The site on this DUF7683 domain-containing protein from Chryseobacterium poses a mixed chemical problem. Its loops are rich in acidic side chains, with aromatic rings and exposed backbone close by, so a binder has to accommodate charge, oily surface and hydrogen bonding within one patch. We start from an 89-residue minibinder. All structures and binding effects described here are computed, and none has been measured.

Target sequence: MKIVRVIEEFRKEDDYLVKEYILNIDPEKILATLDDLILSDDDYPDEIYDSYFLSKSQLKKLVPFMTEGINPNMDKFIYQLSCYEDNG

Starting binder: GIFEGEVTVTLSDGEVLRAPVRIRPEGRSVASSASVKLSSDVDEATARIKAATRALLADVPNVRVSVNPYPLDDDPDEIGLFITVRRIR

Structure prediction before any mutation:
């Protein structure tokens, strides 16, 4: 089983997922990078499986771990730190 | 295709919330939105929607539900709830 970590870009207008930006990052590095991240009650520091809203400041901190660049538009889009299982 | 359903929860203040729920069979994130009165307990609303959505999807393996509150630009008396469903343990 492989966890693919992403920044999800959802359109505010209709909640449509328009893009996923692949992150090369693990849970330890997520917590070190986003030191203001508060995990939900049913998530754990060695997992981080829930989706979390990302501020523009948090997005900026994640840029070094991205495989492609991002030009955020916080007026039109919602960004979340998230993940999924690779069904390859 | 996308599975569509709805959850209904009643808060301790008596407010009834209805939230659409969507899930994609391939496990990628699908989102939906609901709202709750600003005067209500937003943490309770979040927890109850999350629990109800998990219960609706109890037969689907490896489902993760996230619920994130956000302010609504054009309704200052309500808080939006962004509901994300995906396949992961």
């Amino acid at each position: 089983m492989k966890i693919v970590r992403v920044i999800e870009e959802f359109r505010k207008e209709d909640d449509y997922l328009v893009k996923e930006y692949i992150l090369n990052i693990d849970p330890e590095k997520i917590l070190a990078t986003l030191d203001d991240l508060i995990l939900s009650d049913d998530d754990y520091p060695d997992e981080i499986y829930d989706s979390y809203f990302l501020s523009k400041s948090q997005l900026k901190k994640l840029v070094p771990f991205m495989t492609e660049g991002i030009n955020p538009n916080m007026d039109k889009f919602i960004y979340q730190l998230s993940c999924y299982e690779d069904n390859g | 295709g996308i599975f569509e359903g709805e959850v209904t929860v009643t808060l301790s203040d008596g407010e009834v919330l209805r939230a659409p729920v969507r899930i994609r069979p391939e496990g990628r994130s699908v989102a939906s939105s609901a709202s709750v009165k600003l005067s209500s307990d937003v943490d309770e609303a979040t927890a109850r929607i999350k629990a109800a959505t998990r219960a609706l999807l109890a037969d689907v393996p490896n489902v993760r539900v996230s619920v994130n509150p956000y302010p609504l630009d054009d309704d200052p008396d309500e808080i939006g709830l962004f509901i994300t469903v995906r396949r992961i343990r």

The starting binder sets K50, R54 and R64 against the target's acidic loop around D42 and D50. Binder residues S66, N68, T84 and R86 make hydrogen bonds across the middle of the site, while A31 and F82 lie on the target's F10. Each mutant carries several binder swaps and is compared with the running best, initially this design.

## Mutant 1: tyrosine at 86

S32R/V65I/R86Y is predicted to impair binding severely. Binder R86 had hydrogen-bonded to the target's S51 and S82 and to the backbone of Y49 and C83, whereas tyrosine keeps only the Y49 bond. Positions 32 and 65 hardly reach the target, so a rigid ring failing to serve this polar cluster is the likeliest cause.

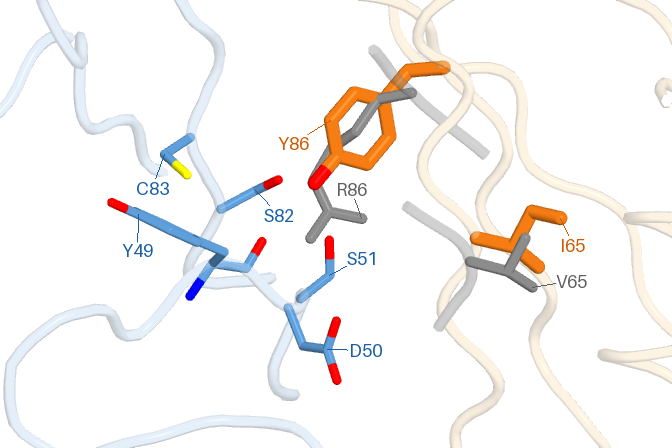
R86Y and V65I near target Y49, D50, S51, S82 and C83, with old side chains gray, new ones orange and target residues blue. Throughout, dashed lines are the polar contacts of just the one model drawn; a bond that most other predictions lack is treated as absent in the text.

## Mutant 2: positions 28 and 70

With R28Y/Y70M, predicted affinity holds about steady, and the starting design stays. Tyrosine at 28 still lies against the target's E20 and Y84 but gives up the E20 salt bridge. Methionine at 70 keeps target F53 and adds I78. Either the salt bridge matters little or gains elsewhere offset it.

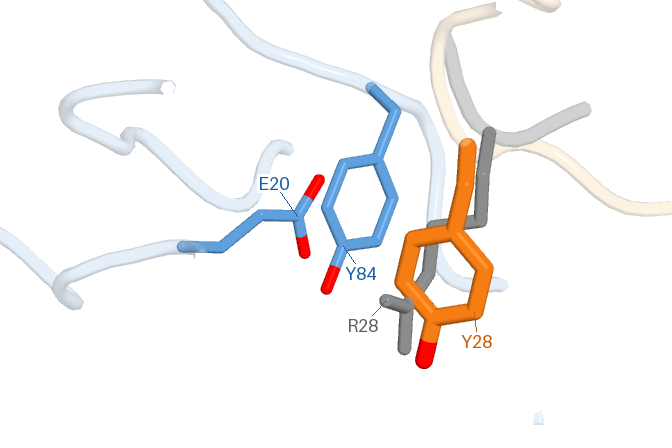
R28Y beside target E20 and Y84.

## Mutant 3: histidine at 82

F82H/I88V makes little difference to predicted binding and is not kept. Histidine preserves the packing on target F10, F53 and I78, loses D15, and hydrogen-bonds to Q80. Valine at 88 trades the target's I3 for E85 while staying on Y49. Both positions seem to allow some variety.

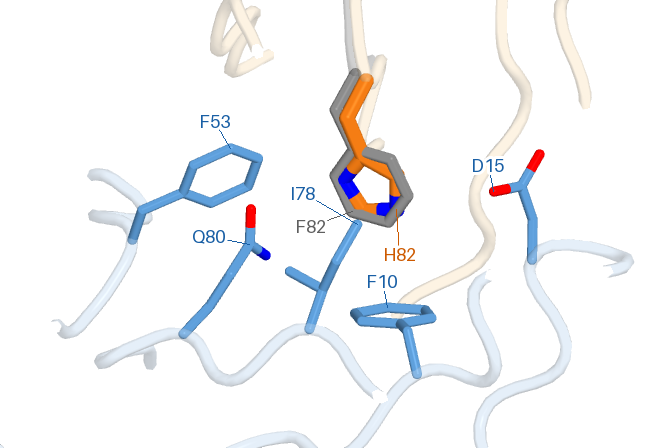
F82H among target F10, D15, F53, I78 and Q80.

## Mutant 4: around the target's F10

Predicted affinity falls sharply for A31T/F82L. Leucine at 82 retains target D15 and F53 but loses F10, I78 and Q80. Threonine at 31 gains a hydrogen bond to the backbone of target D15, while binder S33 loses its own backbone bond to that residue. Either thinner packing or a disturbed strand could be responsible.

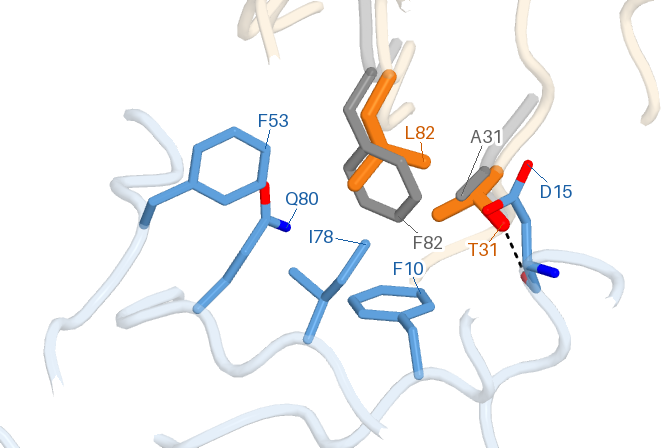
F82L and A31T with target F10, D15, F53, I78 and Q80.

## Mutant 5: the end of strand 4

N68D/P69S/Y70H leaves predicted affinity about where it was and is set aside. Aspartate lacks asparagine's donor group, and position 68 loses its hydrogen bonds to the target's Q80 and S51 backbone. Residues 68 and 70 still cover target F53, and 69 only grazes it. A new salt bridge from binder D73 to target K12 may compensate.

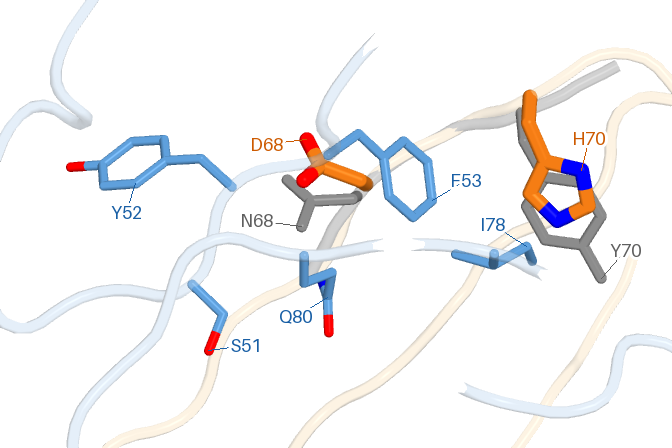
N68D and Y70H near target S51, F53 and Q80.

## Mutant 6: glycine and leucine in strand 5

R22K/F82G/R86L is predicted to impair binding greatly. Glycine removes nearly all the packing at 82, and leucine at 86 has no polar group to offer the target's Y49, S51, S82 or C83. The binder shifts on the target, and new salt bridges, including binder K22 to target D15, apparently cannot repay those losses.

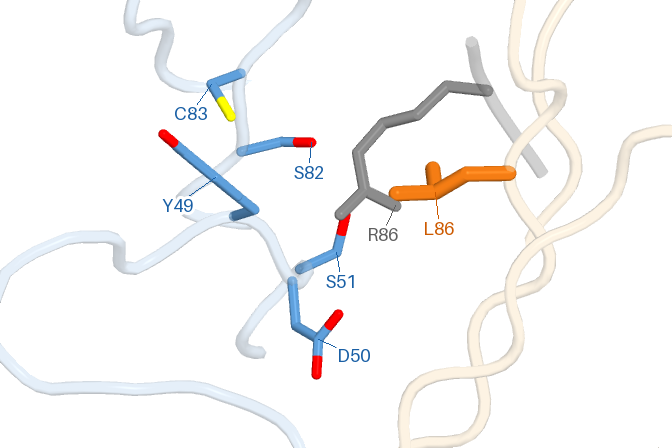
R86L facing target Y49, D50, S51, S82 and C83.

## Mutant 7: lysine at 86

I23L/F82L/R86K is predicted to improve binding and becomes the running best. Lysine keeps the hydrogen bonds to target S82 and the Y49 and C83 backbone, letting go of S51. Leucine at 82 now sits on target F10, D15 and I78, while L23 makes no lasting contact.

Nearby, binder Y70 spreads onto target K12 and I78, and binder R64 moves a salt bridge from D42 to E47. No single swap can take the credit, but F82L can evidently work, which casts suspicion on A31T in mutant 4.

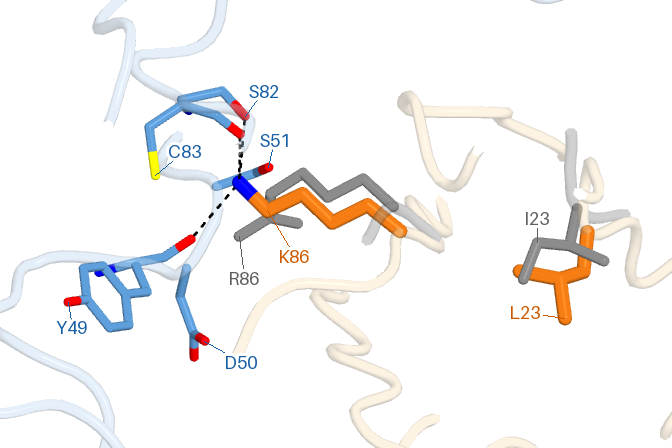
R86K and I23L, with target Y49, D50, S51, S82 and C83.

## Mutant 8: positions 31, 71 and 89

A31I/P71K/R89I brings a steep fall in predicted affinity. Isoleucine at 89 gains packing on the target's M1 and Y49, but position 71 loses its backbone hydrogen bond to target K12. The bulkier residue at 31 reaches target D15, and binder S33 again loses its backbone bond there. Those bonds may be worth more than the added oily contact.

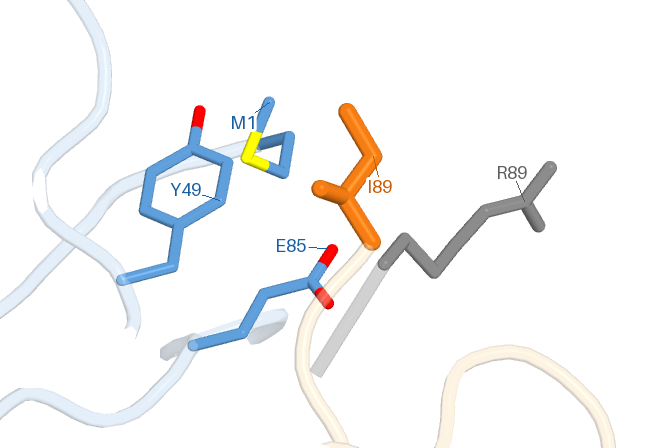
R89I beside target M1, Y49 and E85.

## Mutant 9: positions 24 and 35

Predicted affinity rises with R24N/S35T, and both swaps are carried forward. Neither position contacts the target steadily, before or after, and binder D73 merely stops packing on target D75. Threonine generally suits a strand better than serine, but the contacts do not explain the gain.

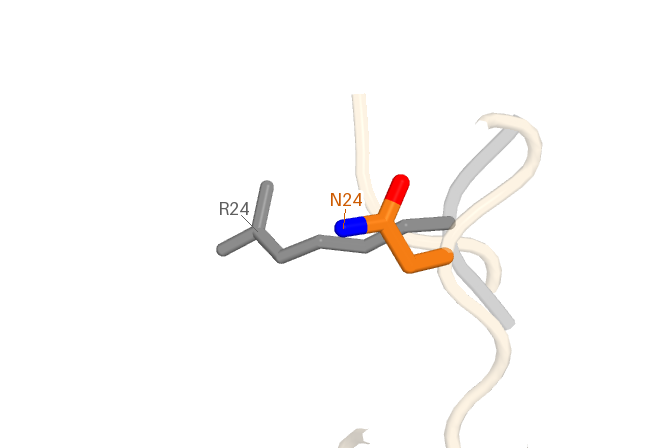
R24N, with no target residue close enough to show.

## Mutant 10: restoring the original 23, 82 and 86

L23I/L82F/K86R is predicted to impair binding heavily. Phenylalanine recovers target F53 and Q80, and arginine regains S51. Yet binder R64 loses its salt bridge to target E47, and binder P71 and D73 lose their bonds to target K12. The larger side chains may gain locally at the expense of the overall fit. This supports mutant 7's swaps as a set.

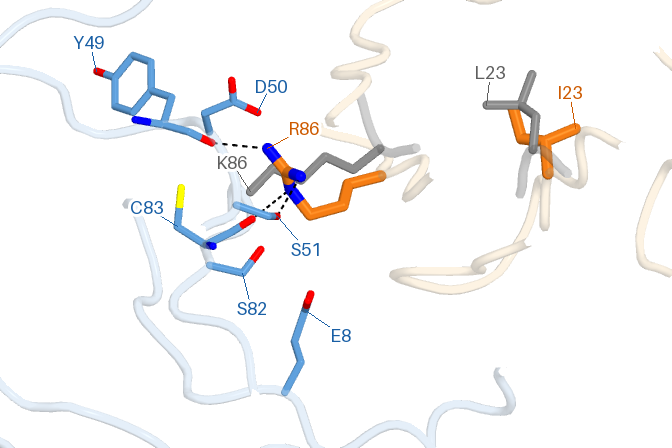
K86R and L23I, with target E8, Y49, D50, S51, S82 and C83.

## Mutant 11: shorter side chains at 64 and 82

For R64H/L82A, the predicted loss of affinity is large. Histidine, shorter and mostly neutral, hydrogen-bonds to target D50 but forfeits arginine's salt bridges to E47 and D50 and its bond to the D42 backbone. Alanine at 82 cannot reach target F10, D15 or I78. Both losses plausibly contribute.

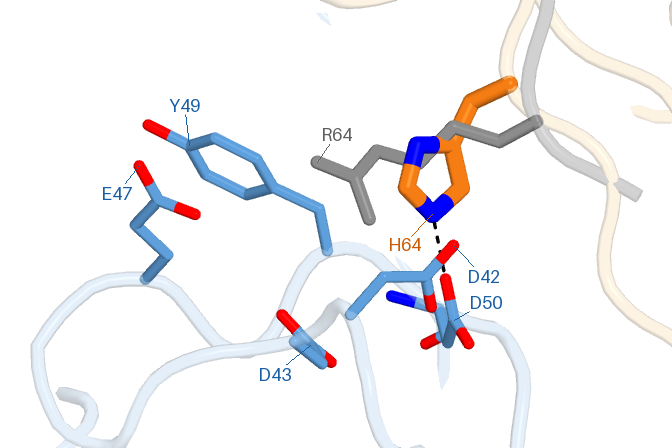
R64H near target D42, D43, E47, Y49 and D50.

## Mutant 12: valine at 33

E26R/S33V sends predicted affinity far down. Binder S33 had held the target's D15 through both its backbone and its hydroxyl, whereas valine only rests against it. Since position 26 has no steady contact, leaving that carboxylate without its partner is the more direct explanation. Binder Y70 and P71 also slip off target K12.

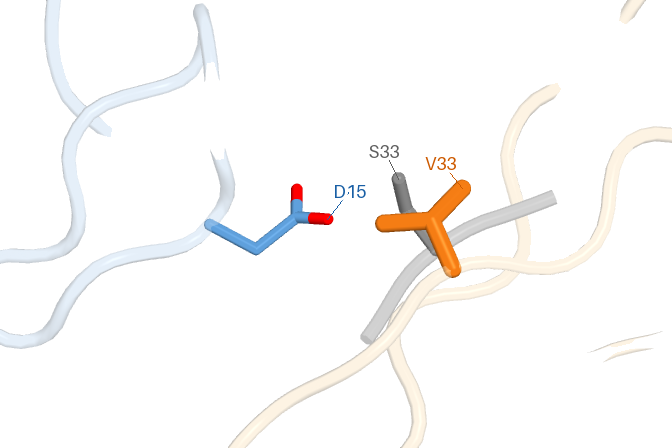
S33V next to target D15.

## Mutant 13: larger side chains at 31 and 88

A31K/I88W is predicted to impair binding markedly. Tryptophan reaches the target's C83 and Y84 in place of E85, and lysine forms a salt bridge with target D15. However, binder S33 loses both its backbone and side-chain bonds to D15. A long side chain at 31 seems to displace a better partner, though tryptophan may share the blame.

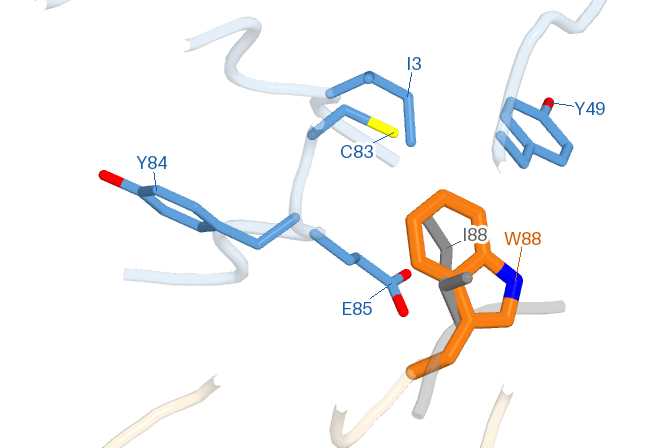
I88W among target I3, Y49, C83, Y84 and E85.

## Mutant 14: the C-terminus

Predicted binding is essentially unchanged by R87E/R89S, so the running best stands. Serine at 89 hydrogen-bonds to target E85, which arginine had only brushed, and glutamate at 87 comes just within reach of it. Positive charge at this tip appears dispensable, even on an acidic target.

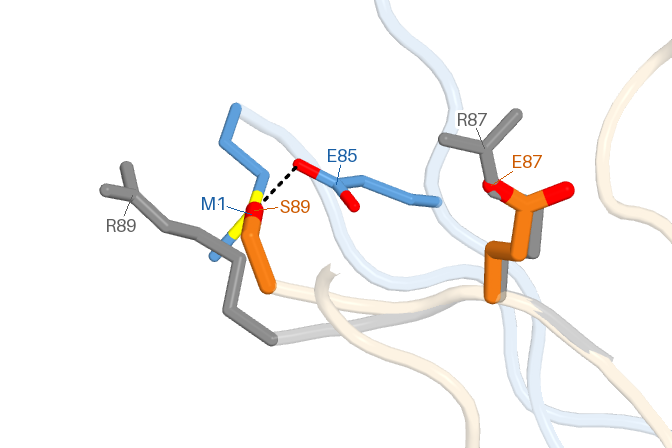
R89S and R87E near target M1 and E85.

## Mutant 15: prolines in the strands

With A31P/L81P/K86R, predicted affinity falls a long way. Arginine at 86 adds a bond to target S51, but the change at 31 once more coincides with binder S33 losing its backbone bond to target D15. Position 81 has no steady target contact. Proline lacks a backbone NH and fits strands poorly, so either proline could distort the sheet.

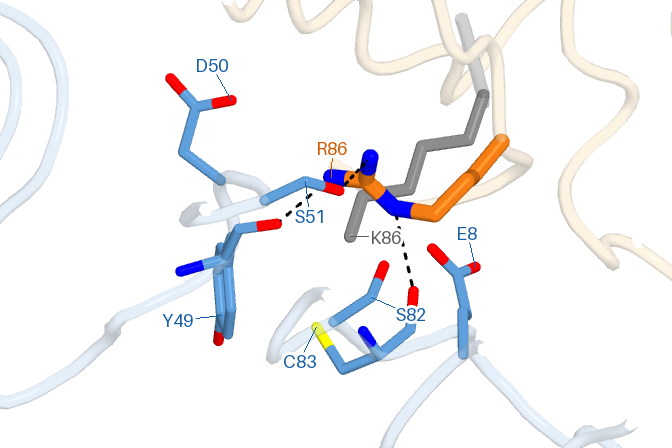
K86R with target E8, Y49, D50, S51, S82 and C83.

## Mutant 16: positions 28, 54 and 68

R28K/R54I/N68Q is predicted to impair binding substantially. Lysine at 28 loses the salt bridge to target E20 and the packing on Y84, and isoleucine at 54 cannot pair with D42. Glutamine at 68 keeps the target's S51 backbone but leaves F53 and Q80. Mutants 2 and 5 tolerated some similar losses, which points to R54I or to the cumulative damage.

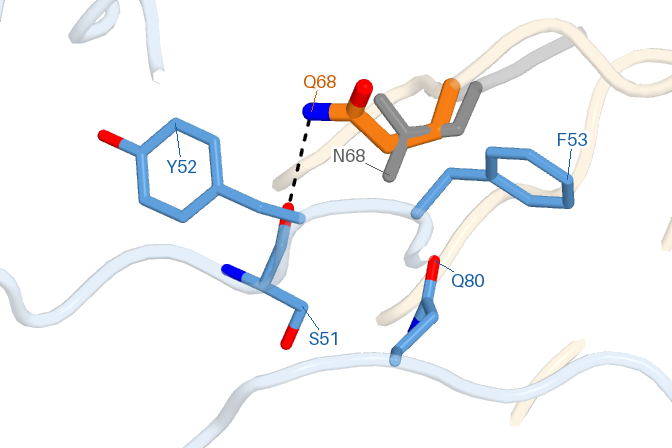
N68Q near target S51, Y52, F53 and Q80.

## Mutant 17: positions 29, 70 and 71

S29A/Y70F/P71S has no clear effect on predicted affinity and is not adopted. Alanine drops the hydrogen bond to target E8, and phenylalanine stays on K12 and I78 while leaving F53. Serine at 71 preserves the backbone bond to target K12, so proline is not required for it.

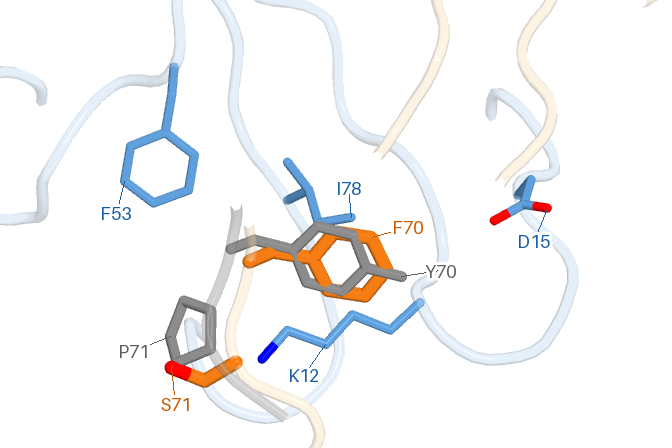
Y70F and P71S beside target K12, D15, F53 and I78.

## Mutant 18: glutamine at 86

A large drop in predicted affinity follows S32H/R54K/K86Q. Lysine at 54 maintains the salt bridge to target D42, and position 32 remains marginal. Glutamine keeps the hydrogen bonds at 86 and adds target S51, but carries no charge, which may matter near the acidic loop. Binder R64 also trades target E47 for D42, and Y70 and P71 lose target K12. The cause remains uncertain.

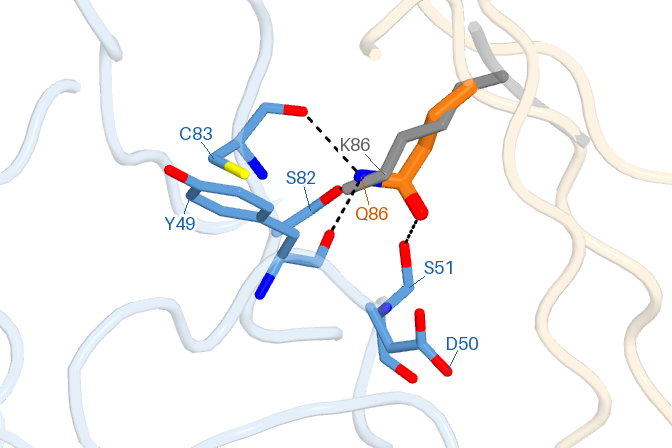
K86Q among target Y49, D50, S51, S82 and C83.

## Mutant 19: positions 34, 36 and 78

A34V/V36M/E78R is predicted to improve binding, making it the running best. None of these positions has a steady target contact, although binder R64 gains a salt bridge to target D43. Valine may stabilize strand 3, and E78R makes the binder more positive against an acidic partner, but the contacts establish neither explanation.

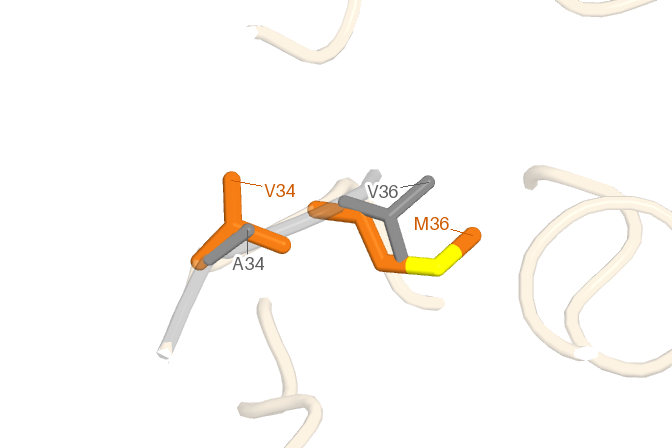
A34V and V36M, with no target residue close enough to show.

## What this target wants

The best design overall is mutant 19, carrying I23L/R24N/A34V/S35T/V36M/E78R/F82L/R86K, with predicted affinity far above the start and a confidently modelled interface.

Final binder: GIFEGEVTVTLSDGEVLRAPVRLNPEGRSVASSVTMKLSSDVDEATARIKAATRALLADVPNVRVSVNPYPLDDDPDRIGLLITVKRIR

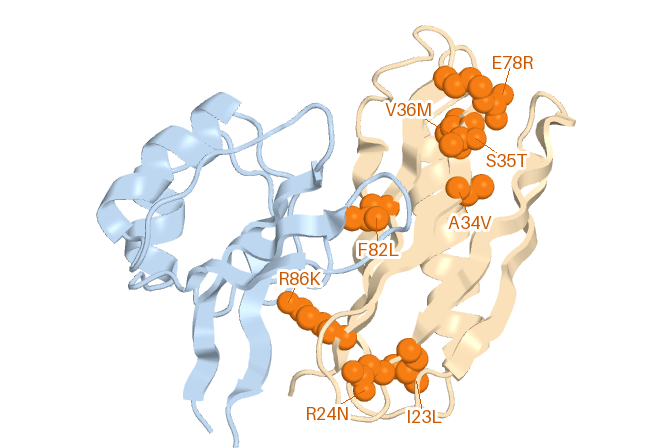
The whole final complex, with the target pale blue, the binder pale orange and side chains that differ from the start as orange spheres.

The predictions favor long, positive side chains facing the target's acidic loop, with binder K50, R54 and especially R64 covering D42, D43, E47 and D50. At binder 86 they favor lysine, bonding to target S82 and the Y49 and C83 backbone. At 82 they favor leucine on target F10 and I78, a pairing of choices that does better, along with L23, than the original larger residues.

Near target D15, they favor a small alanine at binder 31 and serine at 33. Every replacement at 31 accompanies a lost S33 backbone bond and much weaker predicted binding, though always alongside other swaps. Binder S66, N68 and T84 supply polar groups for target S51 and Q80, while Y70 and the backbone at 71 hold target K12. Positions 28, 29, 70, 88 and 89 allow some variety, and positions off the interface are worth exploring.

The predictions argue against bulk at 31, a nonpolar residue at 33, tiny side chains at 82, uncharged ones at 54, 64 or 86, and new prolines in the strands. Above all, they disfavor gaining a local contact at the cost of the binder's hold on target D15 or K12.